A nanobody against an XRE family transcriptional regulator from Bradyrhizobium

The starting design is a nanobody that lies against a largely helical face of this regulator, using its framework as well as its three CDR loops. All structures and outcomes here are computational predictions, and none comes from an assay. Numbering is sequential along each chain, not by an antibody scheme.

Target: MTIHPAIRLLIAEIEVFRGKTGMSSTAFGTLSLNDPKFVSDLHKGRTPSLSTMDKVRAFMQANDRAPSEHAGAA

Starting nanobody: QVQLVESGGGLVQAGGSLRLSCAASGFTVSRYTMHWYRQAPGKEREWVAAIISGTGSTHYADSVKGRFTISRDNAKNTVYLQMNSLKPEDTAVYYCNVGIYVSGDYDEKYWGQGTQVTVSS

Predicted starting complex, target first:
């Protein structure tokens, strides 16, 4: 299964973000896109639109932690 | 059933090295993103490193970049954390974790029981 390099980069960004924040894949999909299966679908080869990728990156930027506010939060 | 077992912790002097192992069963390590976390006494759990599904690209917290290396051995279904140039602030229980996307989520029950790393000055 071949995933486009841009999608592979998005997957890596999401997984690092989720690792740092403790956010589950379902919570990420729900909160960013109202799509609880989004992360698992990316791993299965889903190719999101450019606007969807923009929304997801904007979500991660808006929820990027301040060191005191997001460290270790469940 | 998914199980993760960490090992390789111990007591080491500052400047020393340790290699932690996370033996996995119930899934194939290369198909999922694997993480290492650590928790020092009185502190919140801290993300340390990840190795991304498929590609195997590696990512690190700033506090460990250049000193720690995450890797995997697919034949042994095992993930490693090579820790070099250890400092007293690296003292913690280290946990591995897998993000499995069956039904769209992974959760805390796919954590190992942890392995203690103690770095003395």

One target helix takes most of the contacts. Framework Y37 hydrogen bonds to the backbone of its G19, and framework W47 covers its V16, G19 and K20. Along the same helix, T33 of CDR1 meets E15, while I52, T55 and H59 of CDR2 meet A12, R8 and V16 respectively. In CDR3, Y101 rests against target S25, S40 and H43, and Y106 against target R18.

The first variant carries S103P, D105N and Y106M, all in CDR3. S103 has no lasting contact, D105 grazes target S25 and T26, and Y106 leans on target R18. It is a poorer predicted binder, with no reliable docking. Proline may constrain the loop, or the tyrosine ring may be missed, but the effects cannot be separated.

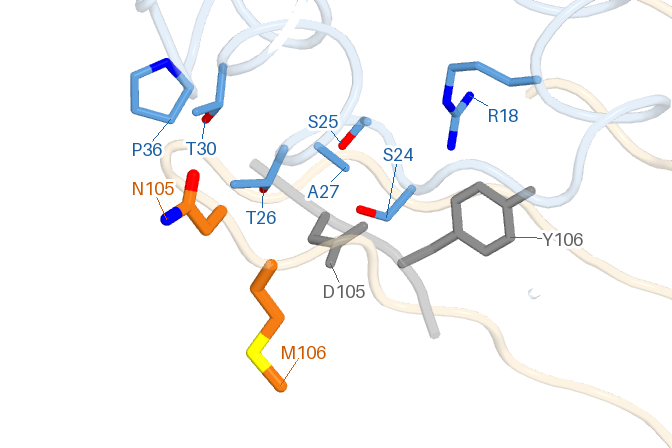
Y106M and D105N laid onto the earlier pose near target R18, S25 and T26, with old side chains gray, new ones orange and target residues blue. Here and below, any dashes link polar atoms that lie close in one sampled model; the text follows the consensus of the predictions, so the two can differ.

Again from the start, S53T in CDR2 joins G104P and D105F in CDR3. The old residues only brush the target: S53 at H43, G104 at S40, and D105 at S25 and T26. The modelled interface deteriorates, leaving no dependable pose. A rigid proline and a bulky hydrophobic ring may be awkward beside this polar surface.

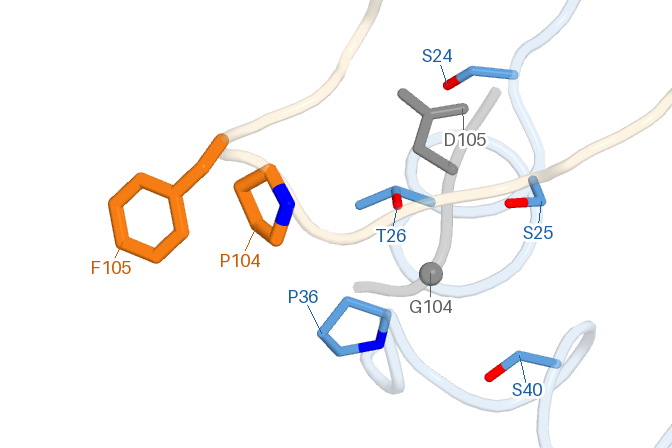
G104P and D105F laid onto the earlier pose near target S25, T26 and S40.

Next come T55E in CDR2, and G99W and D105Q in CDR3. T55 lies against target R8, G99 makes no steady contact, and D105 skims target S25 and T26. This is a far better predicted binder and becomes the running best. E55 stays against R8, W99 covers target M23 and S24, and the backbone of Q105 hydrogen bonds to target T26. The nanobody's D107 also settles against target S25. The indole plausibly buries surface that glycine cannot reach, though credit belongs to the three together.

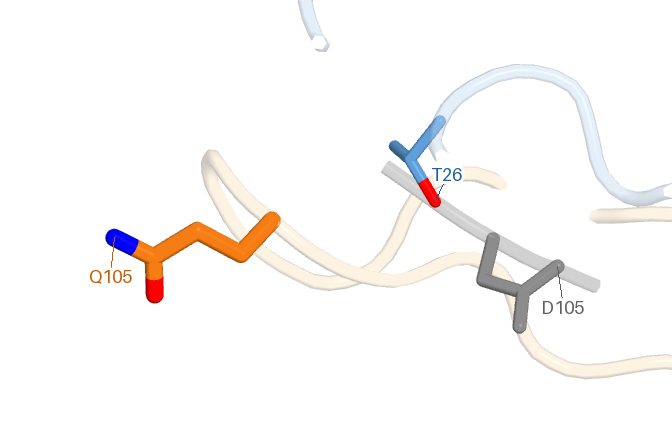
D105Q beside target T26, with the old binder laid onto the new pose.

On this new background, CDR3 receives Q105D, Y106T and D107N. Q105 has its backbone bond to target T26, which Y106 just reaches. D107 forms a salt bridge with target R18, lies against S24 and hydrogen bonds to the side chain and backbone of S25. The modelled interface deteriorates sharply, and no convincing pose remains. Neutralizing the well-connected aspartate is a reasonable suspect.

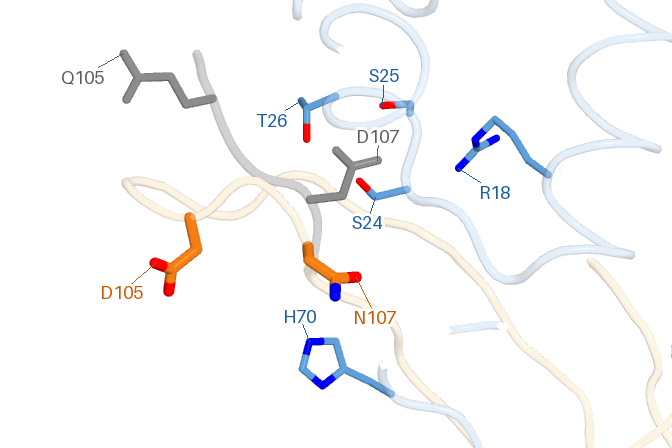
D107N and Q105D laid onto the earlier pose near target R18, S24, S25 and T26.

Another CDR3 variant combines Y101A, G104S and D107Y. Y101 rests on target T26, G104 passes lightly by T26, P36 and K37, and D107 engages R18, S24 and S25. The result is a far poorer predicted binder that cannot be placed with confidence. Removing one ring and forcing another into a small polar site could each do harm.

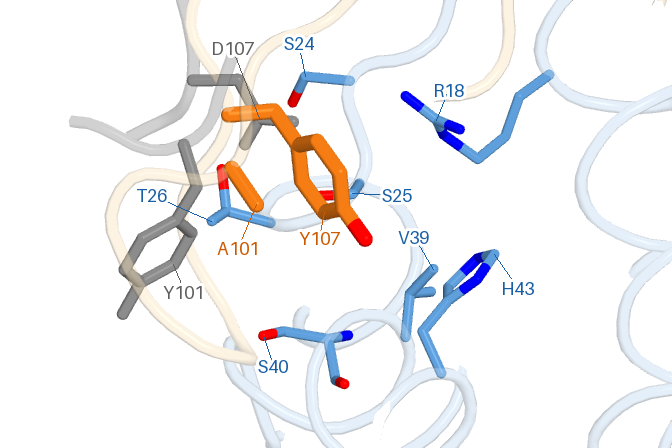
D107Y and Y101A laid onto the earlier pose near target R18, S25, T26 and S40.

S53E in CDR2 is then tried with G104R and K109R in CDR3. S53 by now hydrogen bonds to target H43, G104 grazes target T26, P36 and K37, and K109 has no persistent partner. The modelled interface improves, and all three are carried forward. E53 lies against H43, R104 runs alongside K37 despite their like charges, and R109 brushes target G22. D107 gains a hydrogen bond to target S24 and contact with T26, but gives up its R18 salt bridge and its bond to the S25 side chain. I52 leaves target A12. The longer side chains may add enough surface to outweigh these losses.

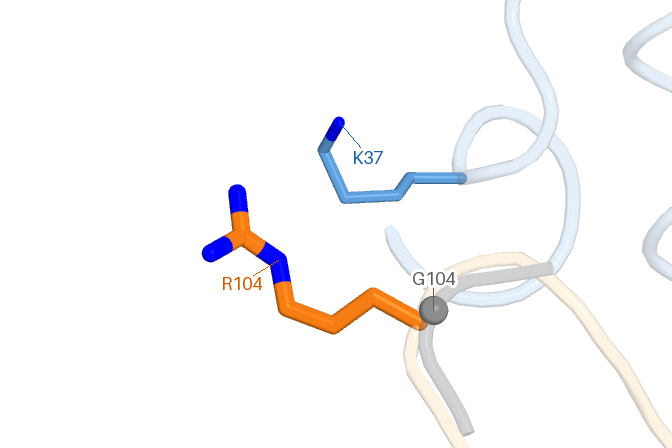
G104R beside target K37.

The single replacement H35Y alters a CDR1 histidine that hardly reaches target E15 and G19. This variant is a better predicted binder and takes over as the running best. Y35 lies against both residues and hydrogen bonds to the E15 backbone and to target R18, while H59 loses a contact with target A12. Tyrosine probably suits the site because its ring fills the space over a glycine and its hydroxyl reaches polar partners.

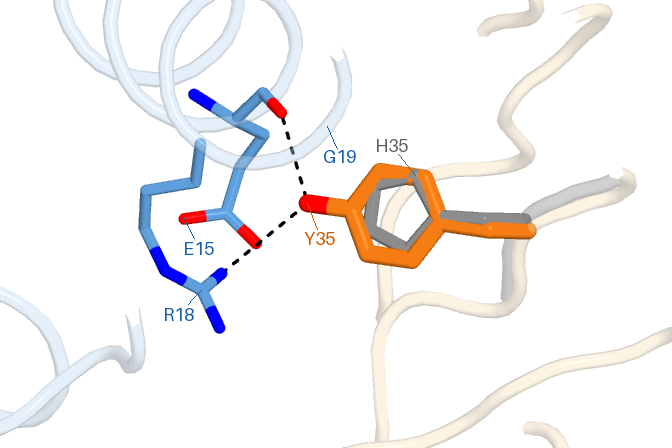
H35Y with target E15, R18 and G19.

Y35P replaces that tyrosine, with its contacts to target E15, R18 and G19. The modelled interface deteriorates badly. The nanobody adopts a different pose, with P35 against target G22. Proline has neither the reach nor the hydroxyl, and may also disturb the strand it sits in.

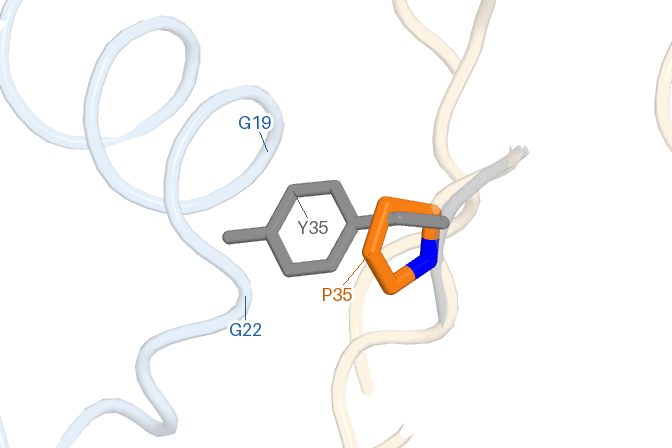
Y35P near target G19 and G22, with the old binder laid onto the new pose.

E53S returns serine to the CDR2 position resting on target H43. It gives a much poorer predicted binder. The pose shifts, S53 merely grazes target K20, Q105 loses its backbone bond to target T26, and D107 comes away from target S24. Glutamate seems to help hold this arrangement. Yet serine bonded to H43 in an earlier design, so the preference probably depends on the other replacements.

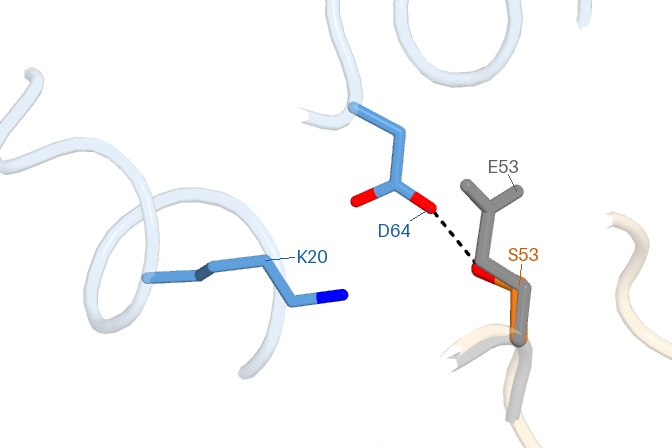
E53S near target K20 and D64, with the old binder laid onto the new pose.

Y35R, Y101P and Y106R exchange three tyrosines. Y35 engages target E15, R18 and G19. Y101 hydrogen bonds to target S25 and lies against S25, T26 and S40, while Y106 only skims T26. The modelled interface deteriorates greatly and the pose moves. R35 forms a salt bridge with E15 but sits close to the positive R18, and neither P101 nor R106 holds a contact. T33 loses its packing on target E15, R104 leaves target K37, and D107 loses its bond to target S24. One new ion pair apparently cannot make up for all this.

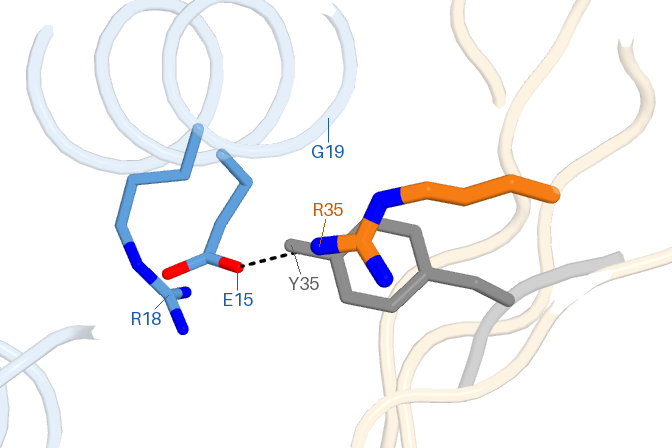
Y35R with target E15, R18 and G19.

The next variant has E53H and E55D in CDR2 and Y101L in CDR3. E53 rests on target H43, E55 now barely reaches target R8, and Y101 spans target S25, T26 and S40. It is a far poorer predicted binder, with no trustworthy pose. Leucine cannot supply tyrosine's hydroxyl, although the loss of E53 could matter as much.

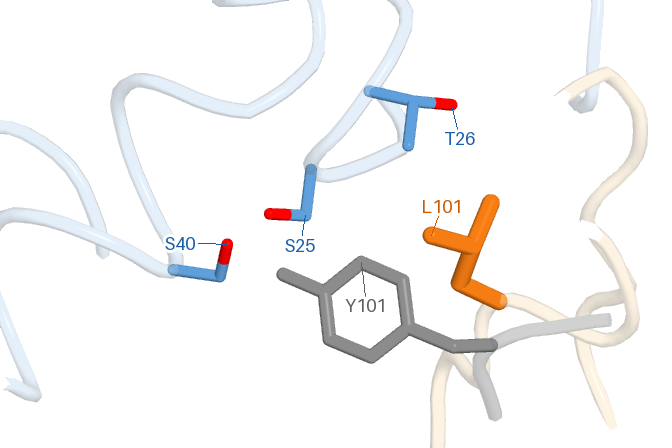
Y101L laid onto the earlier pose near target S25, T26 and S40.

E53D, R104K and D107N are all conservative replacements. E53 contacts target H43, R104 contacts target K37, and D107 makes a web of hydrogen bonds with target S24, S25 and T26. The modelled interface deteriorates severely, and the docking becomes uncertain. Only D107N alters a charge, which suggests, without isolating, a cause.

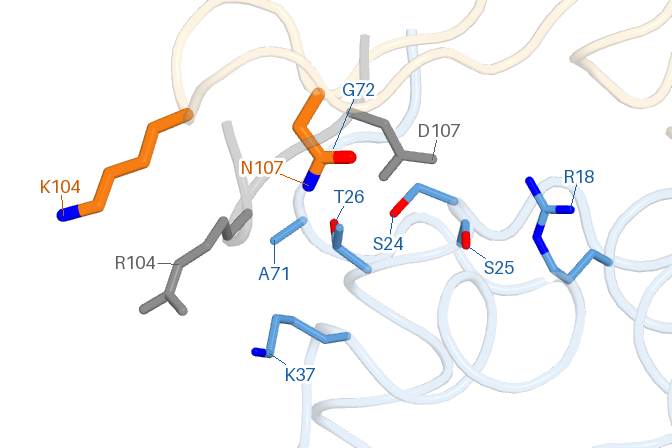
D107N and R104K laid onto the earlier pose near target S24, S25, T26 and K37.

I52V and E53D shorten two CDR2 side chains, and R109P changes CDR3. I52 lies against target E15, E53 against target H43, and R109 just touches target G22. This one is a poorer predicted binder. V52 keeps E15, D53 hydrogen bonds to H43, and P109 has no steady contact. D107 regains its bonds to target R18 and the S25 side chain but packs less on T26. These contacts do not readily explain the decline.

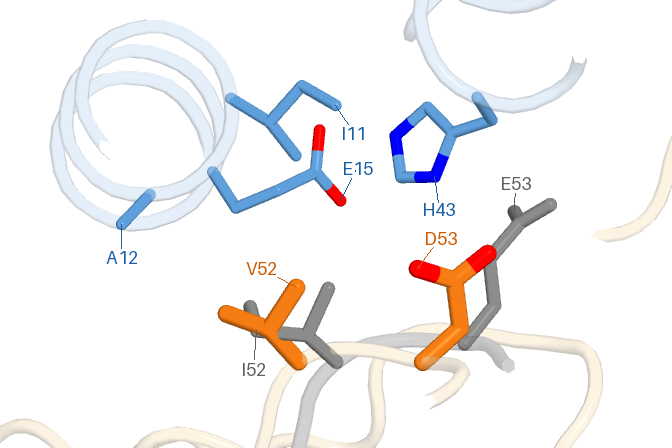
I52V and E53D with target E15 and H43.

D107N is now tested alone, at the CDR3 residue bonded to target S24, S25 and T26. The modelled interface deteriorates drastically, with no credible pose. Asparagine is nearly the same size, so the carboxylate itself is probably what counts. It can accept hydrogen bonds on both oxygens from the hydroxyls and backbone amides of this stretch, whereas asparagine turns one acceptor into a donor and drops the charge.

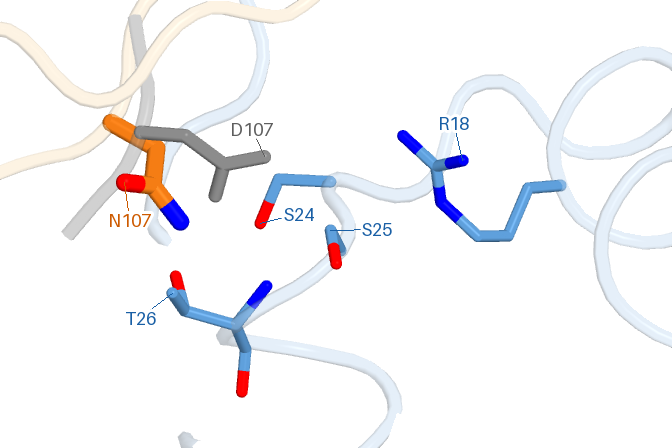
D107N laid onto the earlier pose near target R18, S24, S25 and T26.

Y106F removes the hydroxyl from a CDR3 ring that only brushes target T26. Predicted binding is essentially unchanged, and the running best keeps tyrosine. F106 makes the same light contact, so the hydroxyl appears dispensable.

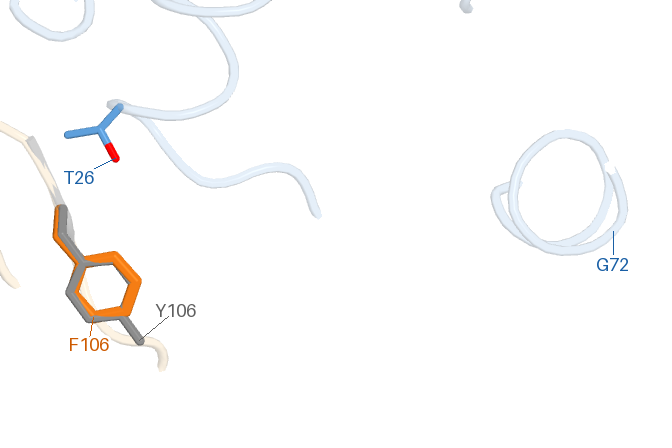
Y106F near target T26 and G72.

Y35H in CDR1 is combined with W99E and Y106D in CDR3. Y35 engages target E15, R18 and G19, W99 covers target M23 and S24, and Y106 grazes target T26. The variant is a far poorer predicted binder, and its pose shifts. H35 scarcely reaches E15 and G19, and D106 has no stable contact. E99 forms a salt bridge with R18 and hydrogen bonds to target S25. E53, Y101 and D107 pick up contacts, but T33 loses its bond to E15, Y101 leaves T26, and R104 leaves target K37. The new polar bonds seem a poor exchange for the large rings.

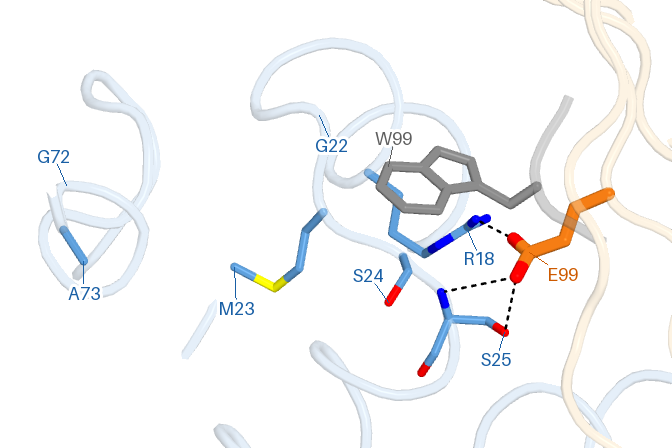
W99E with target R18, M23, S24 and S25.

The best design overall is the one completed by H35Y, which also carries S53E, T55E, G99W, G104R, D105Q and K109R. It is a far better predicted binder than the start, and its interface is modelled with confidence.

Final nanobody: QVQLVESGGGLVQAGGSLRLSCAASGFTVSRYTMYWYRQAPGKEREWVAAIIEGEGSTHYADSVKGRFTISRDNAKNTVYLQMNSLKPEDTAVYYCNVWIYVSRQYDERYWGQGTQVTVSS

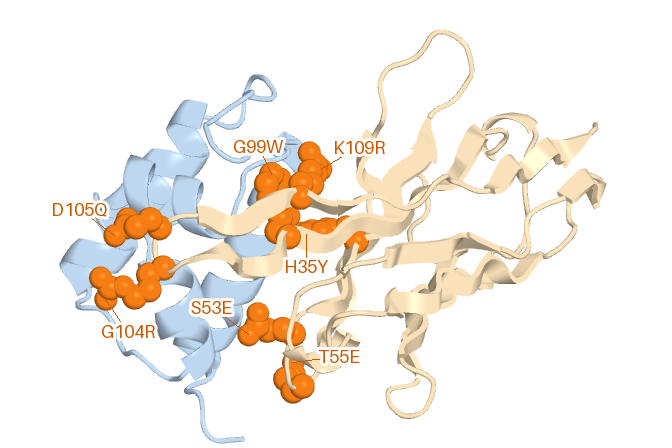
The final complex, with the target pale blue, the nanobody pale orange and side chains that differ from the start as orange spheres.

The predictions favor aromatic cover over the target helix from E15 to K20, supplied by nanobody Y35, Y37 and W47, with the tyrosines also bonding to its backbone. At target S24 to T26 they favor a carboxylate, D107, and at target H43 a glutamate, E53. Single replacements support Y35, E53 and D107 directly. The case for tryptophan at 99 over target M23 and S24, tyrosine at 101 across target S25, T26 and S40, and R104 and Q105 near target K37 and T26 rests on combined changes. Position 106 accepts either tyrosine or phenylalanine. The models argue against neutralizing D107, cutting E53 back to serine or putting proline at 35, and, less directly, against CDR3 prolines and trading interface rings for salt bridges.